# Editing a nanobody against a Coprobacillus isochorismatase family protein

The target is an isochorismatase family protein from Coprobacillus cateniformis, possibly just one domain of it. The binding site combines exposed strands, a neighboring helix and connecting loops.

Target sequence: MLVYHLQTVIEKHYPNSFYETNLHHKLIESEITELVVCGMMTHIYIDTTVRAAKDYGYQITLISDGCATKDLEWNGVTLPATLIQNVYMASLNKKFANVILSSEIV

Starting nanobody: QVQLQESGGGLVQAGGSLRLSCAASGTSFSLSSMGWYRQAPGKERELVASITSRGRTKYADSVKGRFTISRDNAKNTVYLQMNSLKPEDTAVYYCAVNRAIIIAGARIERYWGQGTQVTVSS

In silico complex, binder last:
């Protein structure tokens, strides 16, 4: 039986999908111990959610080409989105998640 | 369409062994957690063992040390080796796919096989 459950529609007020939500409780109820993560933005929602999920003990697969971010500005310098994407994927890979491309899904 | 086909059930004497197999199709098996559940008459279905896409396992306390879950990703198949079987292990055993996808929210997916009967006689 396939279950698509709108109870997983989380009203998030913070980037971390776990913070002040019932997400962890719902995953425990369903005996979930591993997550597949993608979406945007890489430097905010993805970064915070992956790190929190690792702290809860989940095994994480992060689909890098299913993630996107934007240019950032710091001290008058534009940081290109491609650089930001690469830095966050390199930072998250191995320590927090198994980062793969969608083409690696069999 | 996700399809799960269990096999390997049957009648066995207490202390004996059985190996259950579950072949999966119609899913991204390499990203899926697989599990074995069981349901005895008059009882709720319970998790027996699970294995993540990368091989991390979890077992119910009642089966630790006796049962081993494993997977063969090349064959899209998950196994449950059941040793030192007891009459209390008598149940219908179900294979399941468990998957959680975090995108803009969370989507939890569960797929079941038809089940295979395991009967352990004393």

Every structure and binding outcome here is computed by a model, and none is measured. Each step edits the incumbent, the best design so far, and is compared with it. Numbering is sequential along each chain, without an antibody scheme, and residues belong to the nanobody unless marked as the target's.

## Step 1: Ile102→Tyr and Glu109→Met

In CDR3, Ile102 rests against target Leu23, Leu35 and Val37, while Glu109 grazes target Tyr4. What do tyrosine and methionine do here?

Prediction: The pair ranks worse. No reliable pose emerges, so the cause is unclear.

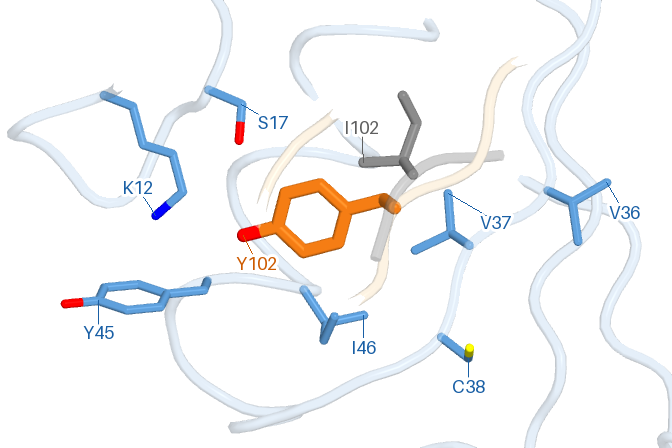
Ile102→Tyr near target Val36, Val37 and Tyr45, with the old side chain gray, the new one orange and target residues blue. These views use one predicted model apiece and draw its polar contacts as dashes; the description keeps to bonds found in a majority of the models.

## Step 2: Ser33→Tyr and Ala100→Met

Ser33 in CDR1 hydrogen-bonds to target Glu34. Ala100 in CDR3 touches target Ile32 and pairs its backbone with target Val36. Is there room for larger residues?

Prediction: A large predicted loss. The model cannot place the nanobody confidently, leaving crowding as only a guess.

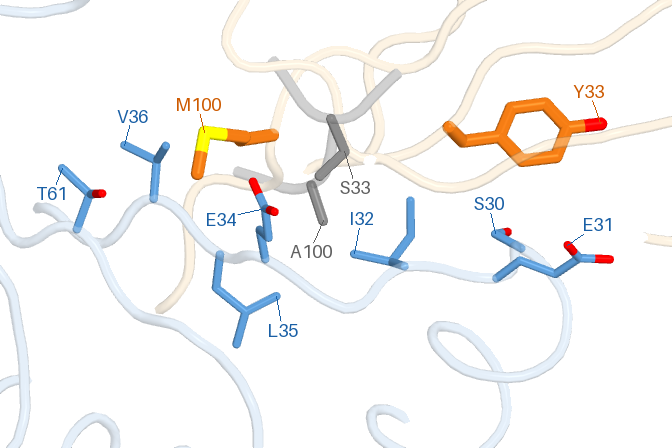
Ser33→Tyr and Ala100→Met near target Ile32, Glu34 and Val36.

## Step 3: Ser33→Lys and Asn98→Thr

Ser33 bonds to target Glu34, and Asn98 in CDR3 skims target residues 30–32. Does a positive charge suit this acidic neighborhood?

Prediction: The variant underperforms in silico. Lys33 bonds to the backbone of target Glu31 instead, and Thr98 meets target Ile32. Losing serine's short polar link may contribute.

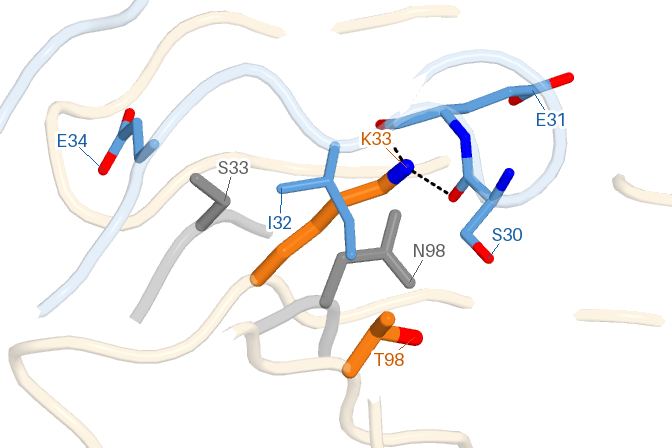
Ser33→Lys and Asn98→Thr near target Glu31, Ile32 and Glu34.

## Step 4: Arg54→Phe and Ile103→Ser

Arg54 in CDR2 lies against target Gln59 and Asn98, and Ile103 in CDR3 against target Cys38. How do a ring and a small hydroxyl compare?

Prediction: They rank far better, and both carry forward. Phe54 adds target Ile60 to its contacts, while Ser103 keeps target Cys38 and bonds through its backbone to target Tyr45. A flat, nonpolar ring may cover this surface better than flexible arginine, though either edit could drive the gain.

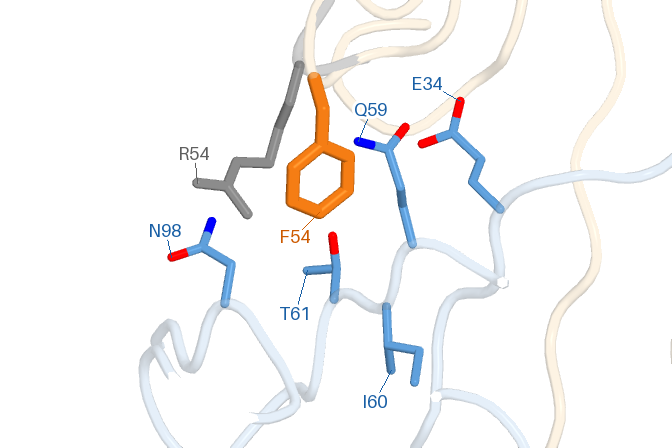
Arg54→Phe near target Gln59, Ile60 and Asn98.

## Step 5: Phe54→Tyr and Arg56→Asp

Phe54 covers target Gln59, Ile60 and Asn98. Arg56 touches target Gln59 and bonds to the backbone of target Gly57. Can CDR2 take a hydroxyl and a charge reversal?

Prediction: The calculation disfavors them. Tyr54 bonds to target Thr61 but leaves target Ile60 and Asn98, and Asp56 makes no lasting contact. Both losses plausibly matter.

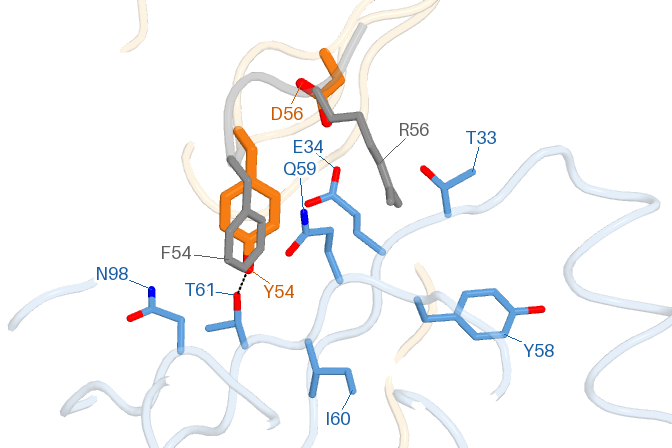
Phe54→Tyr and Arg56→Asp near target Gln59, Ile60 and Thr61.

## Step 6: Lys58→Asn, Arg99→Ile, Gly105→Ser and Glu109→Asp

Lys58 in CDR2 and Arg99 and Glu109 in CDR3 have no stable partners, while Gly105 brushes target Thr8 and Ile10. What happens when these peripheral positions change?

Prediction: This design outperforms the incumbent in silico and replaces it. Ile99 contacts target Val36, and Asp109 hydrogen-bonds to target His5 and Gln7. Asn58 and Ser105 contribute little direct contact, so the new nonpolar and polar pairings are the likelier explanation.

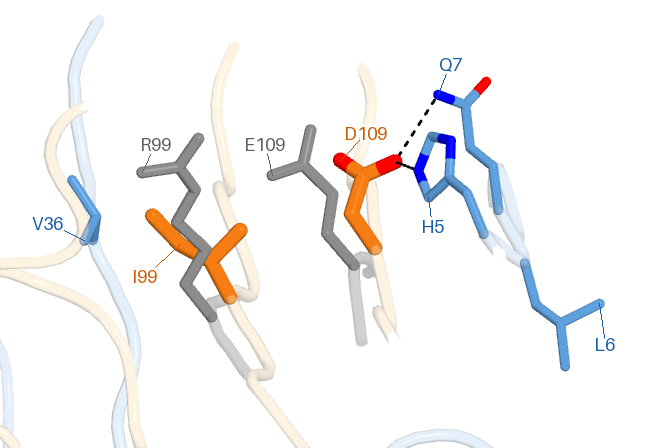
Arg99→Ile and Glu109→Asp near target His5, Gln7 and Val36.

## Step 7: Ile101→Tyr and Ile108→Met

Ile101 only grazes target Val36. Ile108 nestles against target Lys26, Leu27 and Ile32, its backbone paired with target Thr8. Does extra reach help?

Prediction: The result is a predicted loss. Tyr101 engages target Val36 and Met108 keeps isoleucine's partners, so these contacts do not explain it.

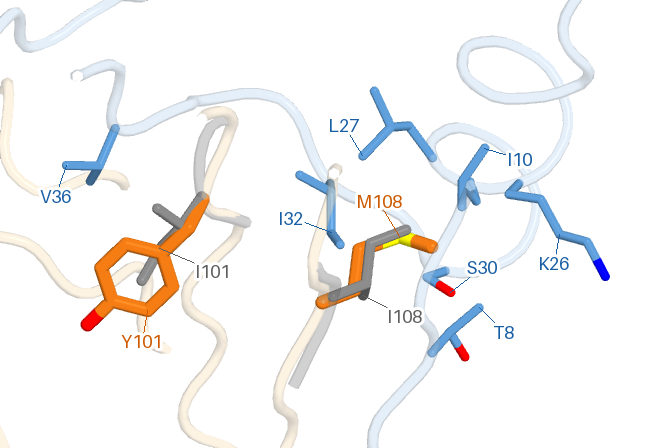
Ile101→Tyr and Ile108→Met near target Leu27, Ile32 and Val36.

## Step 8: Ser53→Asn and Ala100→Pro

Ser53 in CDR2 holds target Glu34 through both backbone and side chain. Ala100 sits by target Ile32 and Val36. Can an amide and a rigid ring substitute?

Prediction: The design ranks far worse. Pro100 keeps a backbone bond to target Val36, but the side chains at 53 and 33 both release target Glu34. That depleted network is a likely cause.

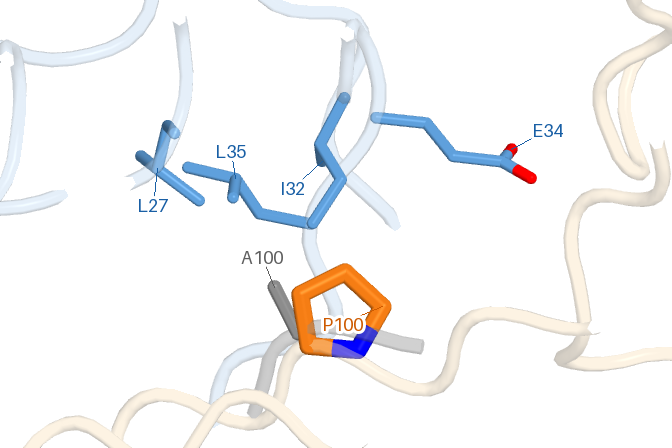
Ala100→Pro near target Ile32, Glu34 and Leu35.

## Step 9: Phe54→Asn and Ser105→Gly

Phe54 spans target Gln59, Ile60 and Asn98, while Ser105 skirts target Val9, Ile10 and Lys12. How do smaller replacements fare?

Prediction: They underperform in silico. Asn54 bonds to target Gln59 but gives up the ring's other partners, and Gly105 stays marginal. Coverage at 54 seems worth more than a hydrogen bond.

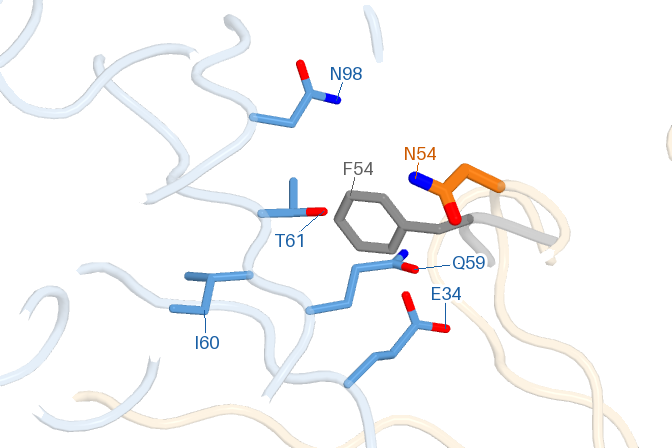
Phe54→Asn near target Gln59, Ile60 and Asn98.

## Step 10: Asp109→Thr and Tyr111→Gln

At the end of CDR3, Asp109 bonds to target His5 and Gln7, and Tyr111 leans on target Val3 and His5. Will neutral polar side chains serve?

Prediction: This pair is disfavored by the calculation. Thr109 retains only the bond to target Gln7, and Gln111 hardly makes contact, probably loosening the hold on the target's N-terminal strand.

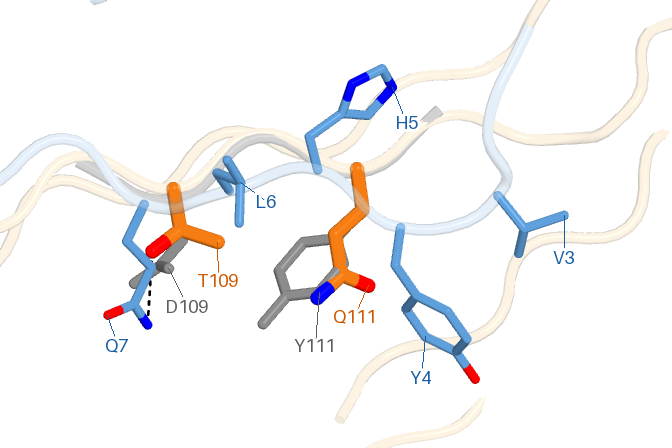
Asp109→Thr and Tyr111→Gln near target Val3, His5 and Gln7.

## Step 11: Ser28→Trp, Thr52→His, Phe54→Tyr and Ile101→Ser

Ser28 in CDR1 bonds to the backbone of target Val106. Thr52 in CDR2 bonds to target Gln59, which Phe54 also touches, and Ile101 skims target Val36. What follows from changing all three loops?

Prediction: A large predicted loss follows. Trp28 reaches target Ile105 and Ser101 stays peripheral, but His52 lacks threonine's bond, Tyr54 disengages, and Ser33 releases target Glu34. The new rings may unseat this region.

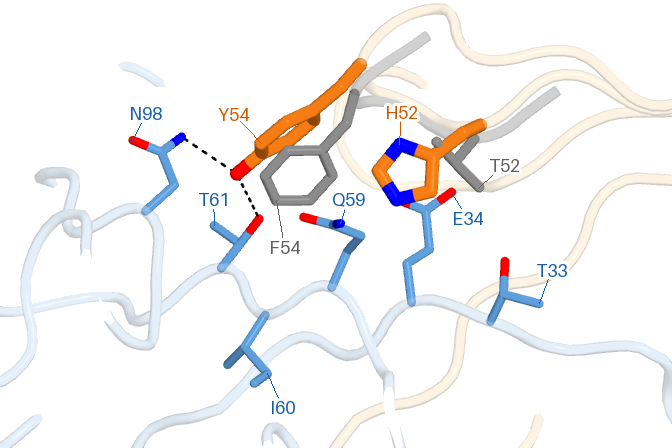
Thr52→His and Phe54→Tyr near target Glu34, Gln59 and Ile60.

## Step 12: Phe54→Tyr and Ile108→Phe

Phe54 lies over target Gln59, Ile60 and Asn98, and Ile108 against target Lys26, Leu27 and Ile32. Do these sites accept bigger side chains?

Prediction: The combination ranks far worse. Tyr54 keeps only target Gln59, while Phe108 loses target Ile32 and the backbone bond to target Thr8. Both may fit less well, although tyrosine is never tested alone.

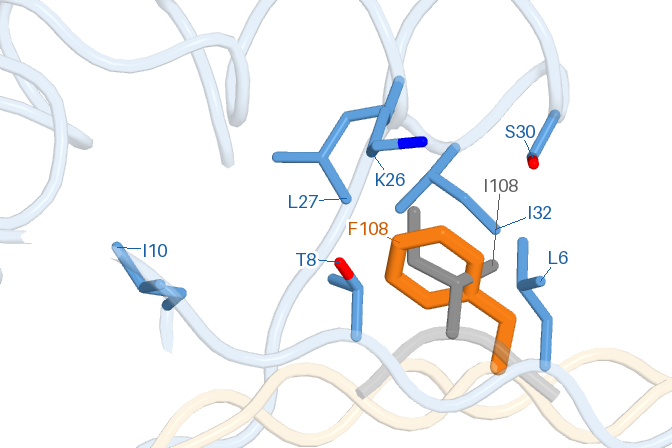
Ile108→Phe near target Thr8, Leu27 and Ile32.

## Step 13: Leu31→Phe, Ile102→Phe, Ala106→Pro and Arg107→Gly

Leu31 in CDR1 touches target Val36, Thr61 and Ile105. In CDR3, Ile102 and Ala106 share target Leu23, and Arg107 contacts target Val9. Does reshaping both loops pay?

Prediction: The calculation strongly disfavors it. Phe102 and Pro106 add contacts, but Phe31 loses target Ile105, Gly107 loosens from target Val9, and Ser33 leaves target Glu34. The added bulk may displace CDR1.

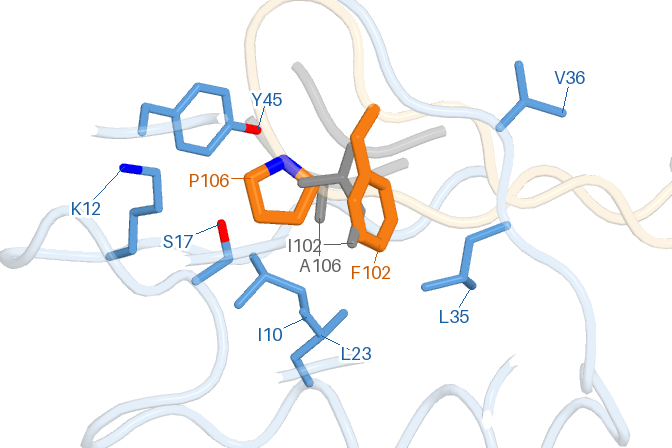
Ile102→Phe and Ala106→Pro near target Ile10, Leu23 and Leu35.

## Step 14: Thr52→Ile and Ile102→Leu

Thr52 touches target Glu34 and bonds to target Gln59. Ile102 contacts target Leu23, Leu35 and Thr49. Are similar shapes interchangeable?

Prediction: These edits rank worse. Ile52 cannot make the hydroxyl's bond, and Leu102 exchanges target Leu35 and Thr49 for target Phe18 and Val37. Either the missing bond or the altered branching could be responsible.

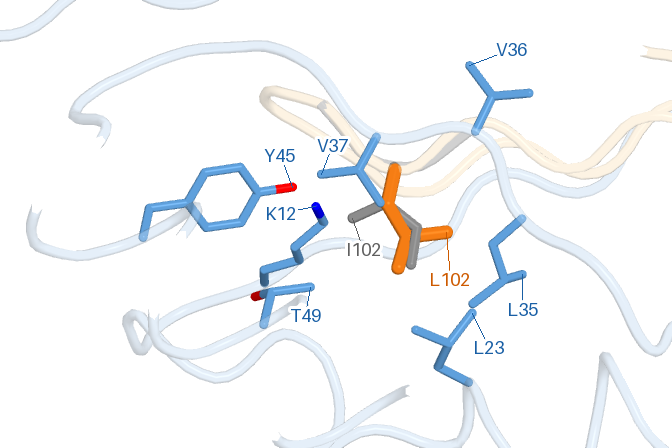
Ile102→Leu near target Leu23, Leu35 and Val37.

## Step 15: Asn98→Leu and Arg107→Ile

In CDR3, Asn98 contacts target Ile32, and Arg107 target Val9. What comes of making both nonpolar?

Prediction: A predicted gain makes this the new incumbent. Leu98 makes little contact, Ile107 meets target Gln7, and Ser103 gains a bond to the backbone of target Cys38. Branched isoleucine tends to favor strands and may steady the loop, but the contacts give no clear explanation.

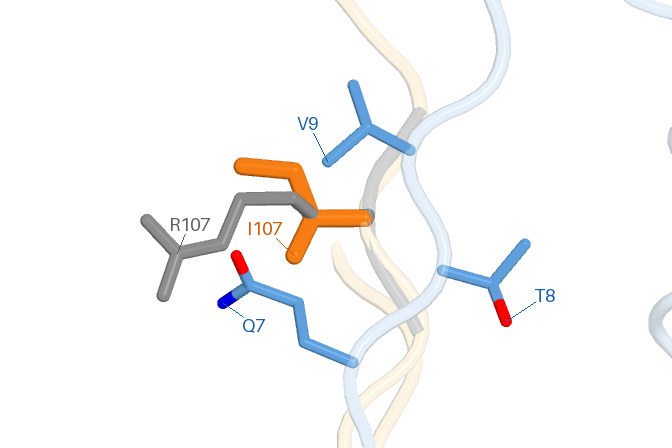
Arg107→Ile near target Gln7, Thr8 and Val9.

## Step 16: Ala106→Leu and Arg110→Phe

Ala106 tucks against target Ile10 and Leu23. Arg110 touches target Ser30 and pairs its backbone with target Leu6. Is more hydrophobic surface useful here?

Prediction: The variant underperforms badly in silico. Both keep their backbone bonds and Leu106 reaches target Leu27, but Phe110 leaves target Ser30 and Ile108 loses target Ile10. Leucine may be crowding its neighbor.

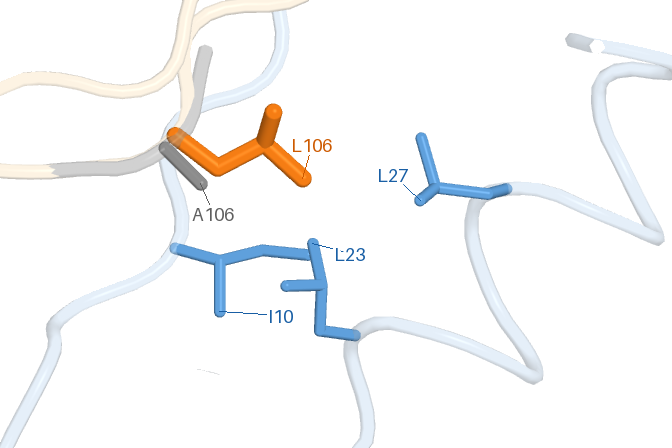
Ala106→Leu near target Ile10, Leu23 and Leu27.

## Step 17: Ser32→Ala and Ser53→Lys

Ser32 in CDR1 brushes target Glu34, which Ser53 holds with hydrogen bonds. Could a salt bridge do the same job?

Prediction: The pair ranks far worse, with no dependable pose. Lysine may be too long for this close contact, but that remains speculation.

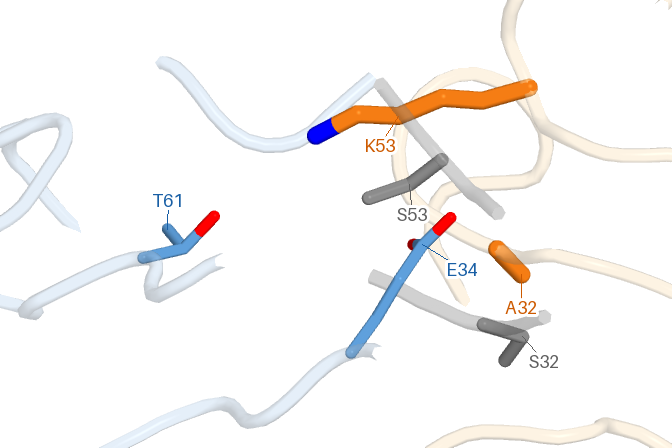
Ser32→Ala and Ser53→Lys near target Glu34 and Thr61.

## Step 18: Thr52→Tyr, Ala104→Gln, Ile108→Phe and Arg110→Thr

Thr52 bonds to target Gln59, and Ala104 grazes target Lys12. Ile108 sits among target Ile10, Lys26, Leu27 and Ile32, while Arg110 touches target Ser30. How does this set compare?

Prediction: It is heavily disfavored by the calculation. Tyr52 switches its bond to target Thr33, Phe108 gains neighbors, Gln104 stays peripheral, and Thr110 leaves target Ser30. Ser33 also loses its backbone bond to target Glu34, suggesting that the added contacts disturb existing ones.

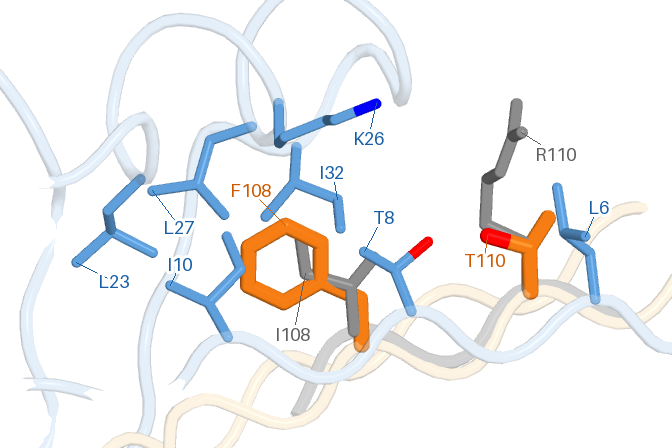
Ile108→Phe and Arg110→Thr near target Leu6, Leu27 and Ile32.

## The final design

The best design comes from step 15 and ranks far better than the start, with a confidently modelled interface. It carries Arg54→Phe, Lys58→Asn, Asn98→Leu, Arg99→Ile, Ile103→Ser, Gly105→Ser, Arg107→Ile and Glu109→Asp.

Final nanobody: QVQLQESGGGLVQAGGSLRLSCAASGTSFSLSSMGWYRQAPGKERELVASITSFGRTNYADSVKGRFTISRDNAKNTVYLQMNSLKPEDTAVYYCAVLIAIISASAIIDRYWGQGTQVTVSS

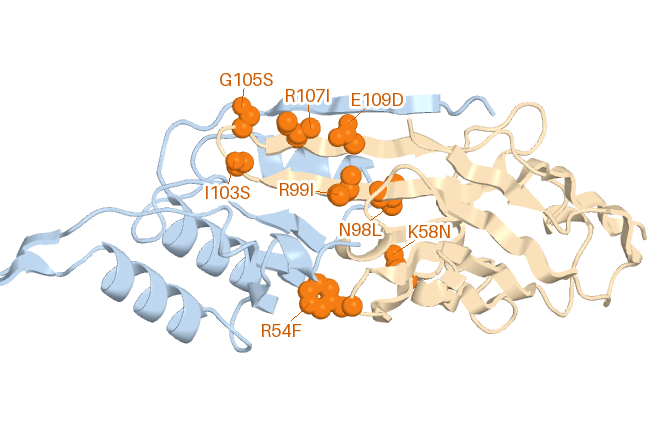
The final complex, with the target pale blue, the nanobody pale orange and side chains that differ from the start as orange spheres.

## What this target wants

The predictions favor a CDR3 that pairs backbone to backbone with two target strands. Ala100 and Ile102 follow target Val36 and Cys38, while Ala106, Ile108, Arg110 and framework Trp112 follow target Ile10, Thr8, Leu6 and Tyr4. The preferred side chains are small at 100 and 106, with isoleucine at 102 and 108 against the nonpolar surface around target Leu23 and Leu27. Asp109 and Tyr111 supply hydrogen bonds to target His5.

Around target Glu34 and Gln59, the calculation favors short hydroxyl side chains at 33, 52 and 53. Nearby, it prefers phenylalanine at 54 and arginine at 56, with Leu31 against target Val36, Thr61 and Ile105.

The predictions argue against enlarging the small residues, placing rings at 102 or 108, making 54 polar, or accepting extra contacts at the expense of the bonds to target Glu34. Because every step combines edits, these single-position preferences remain inferences.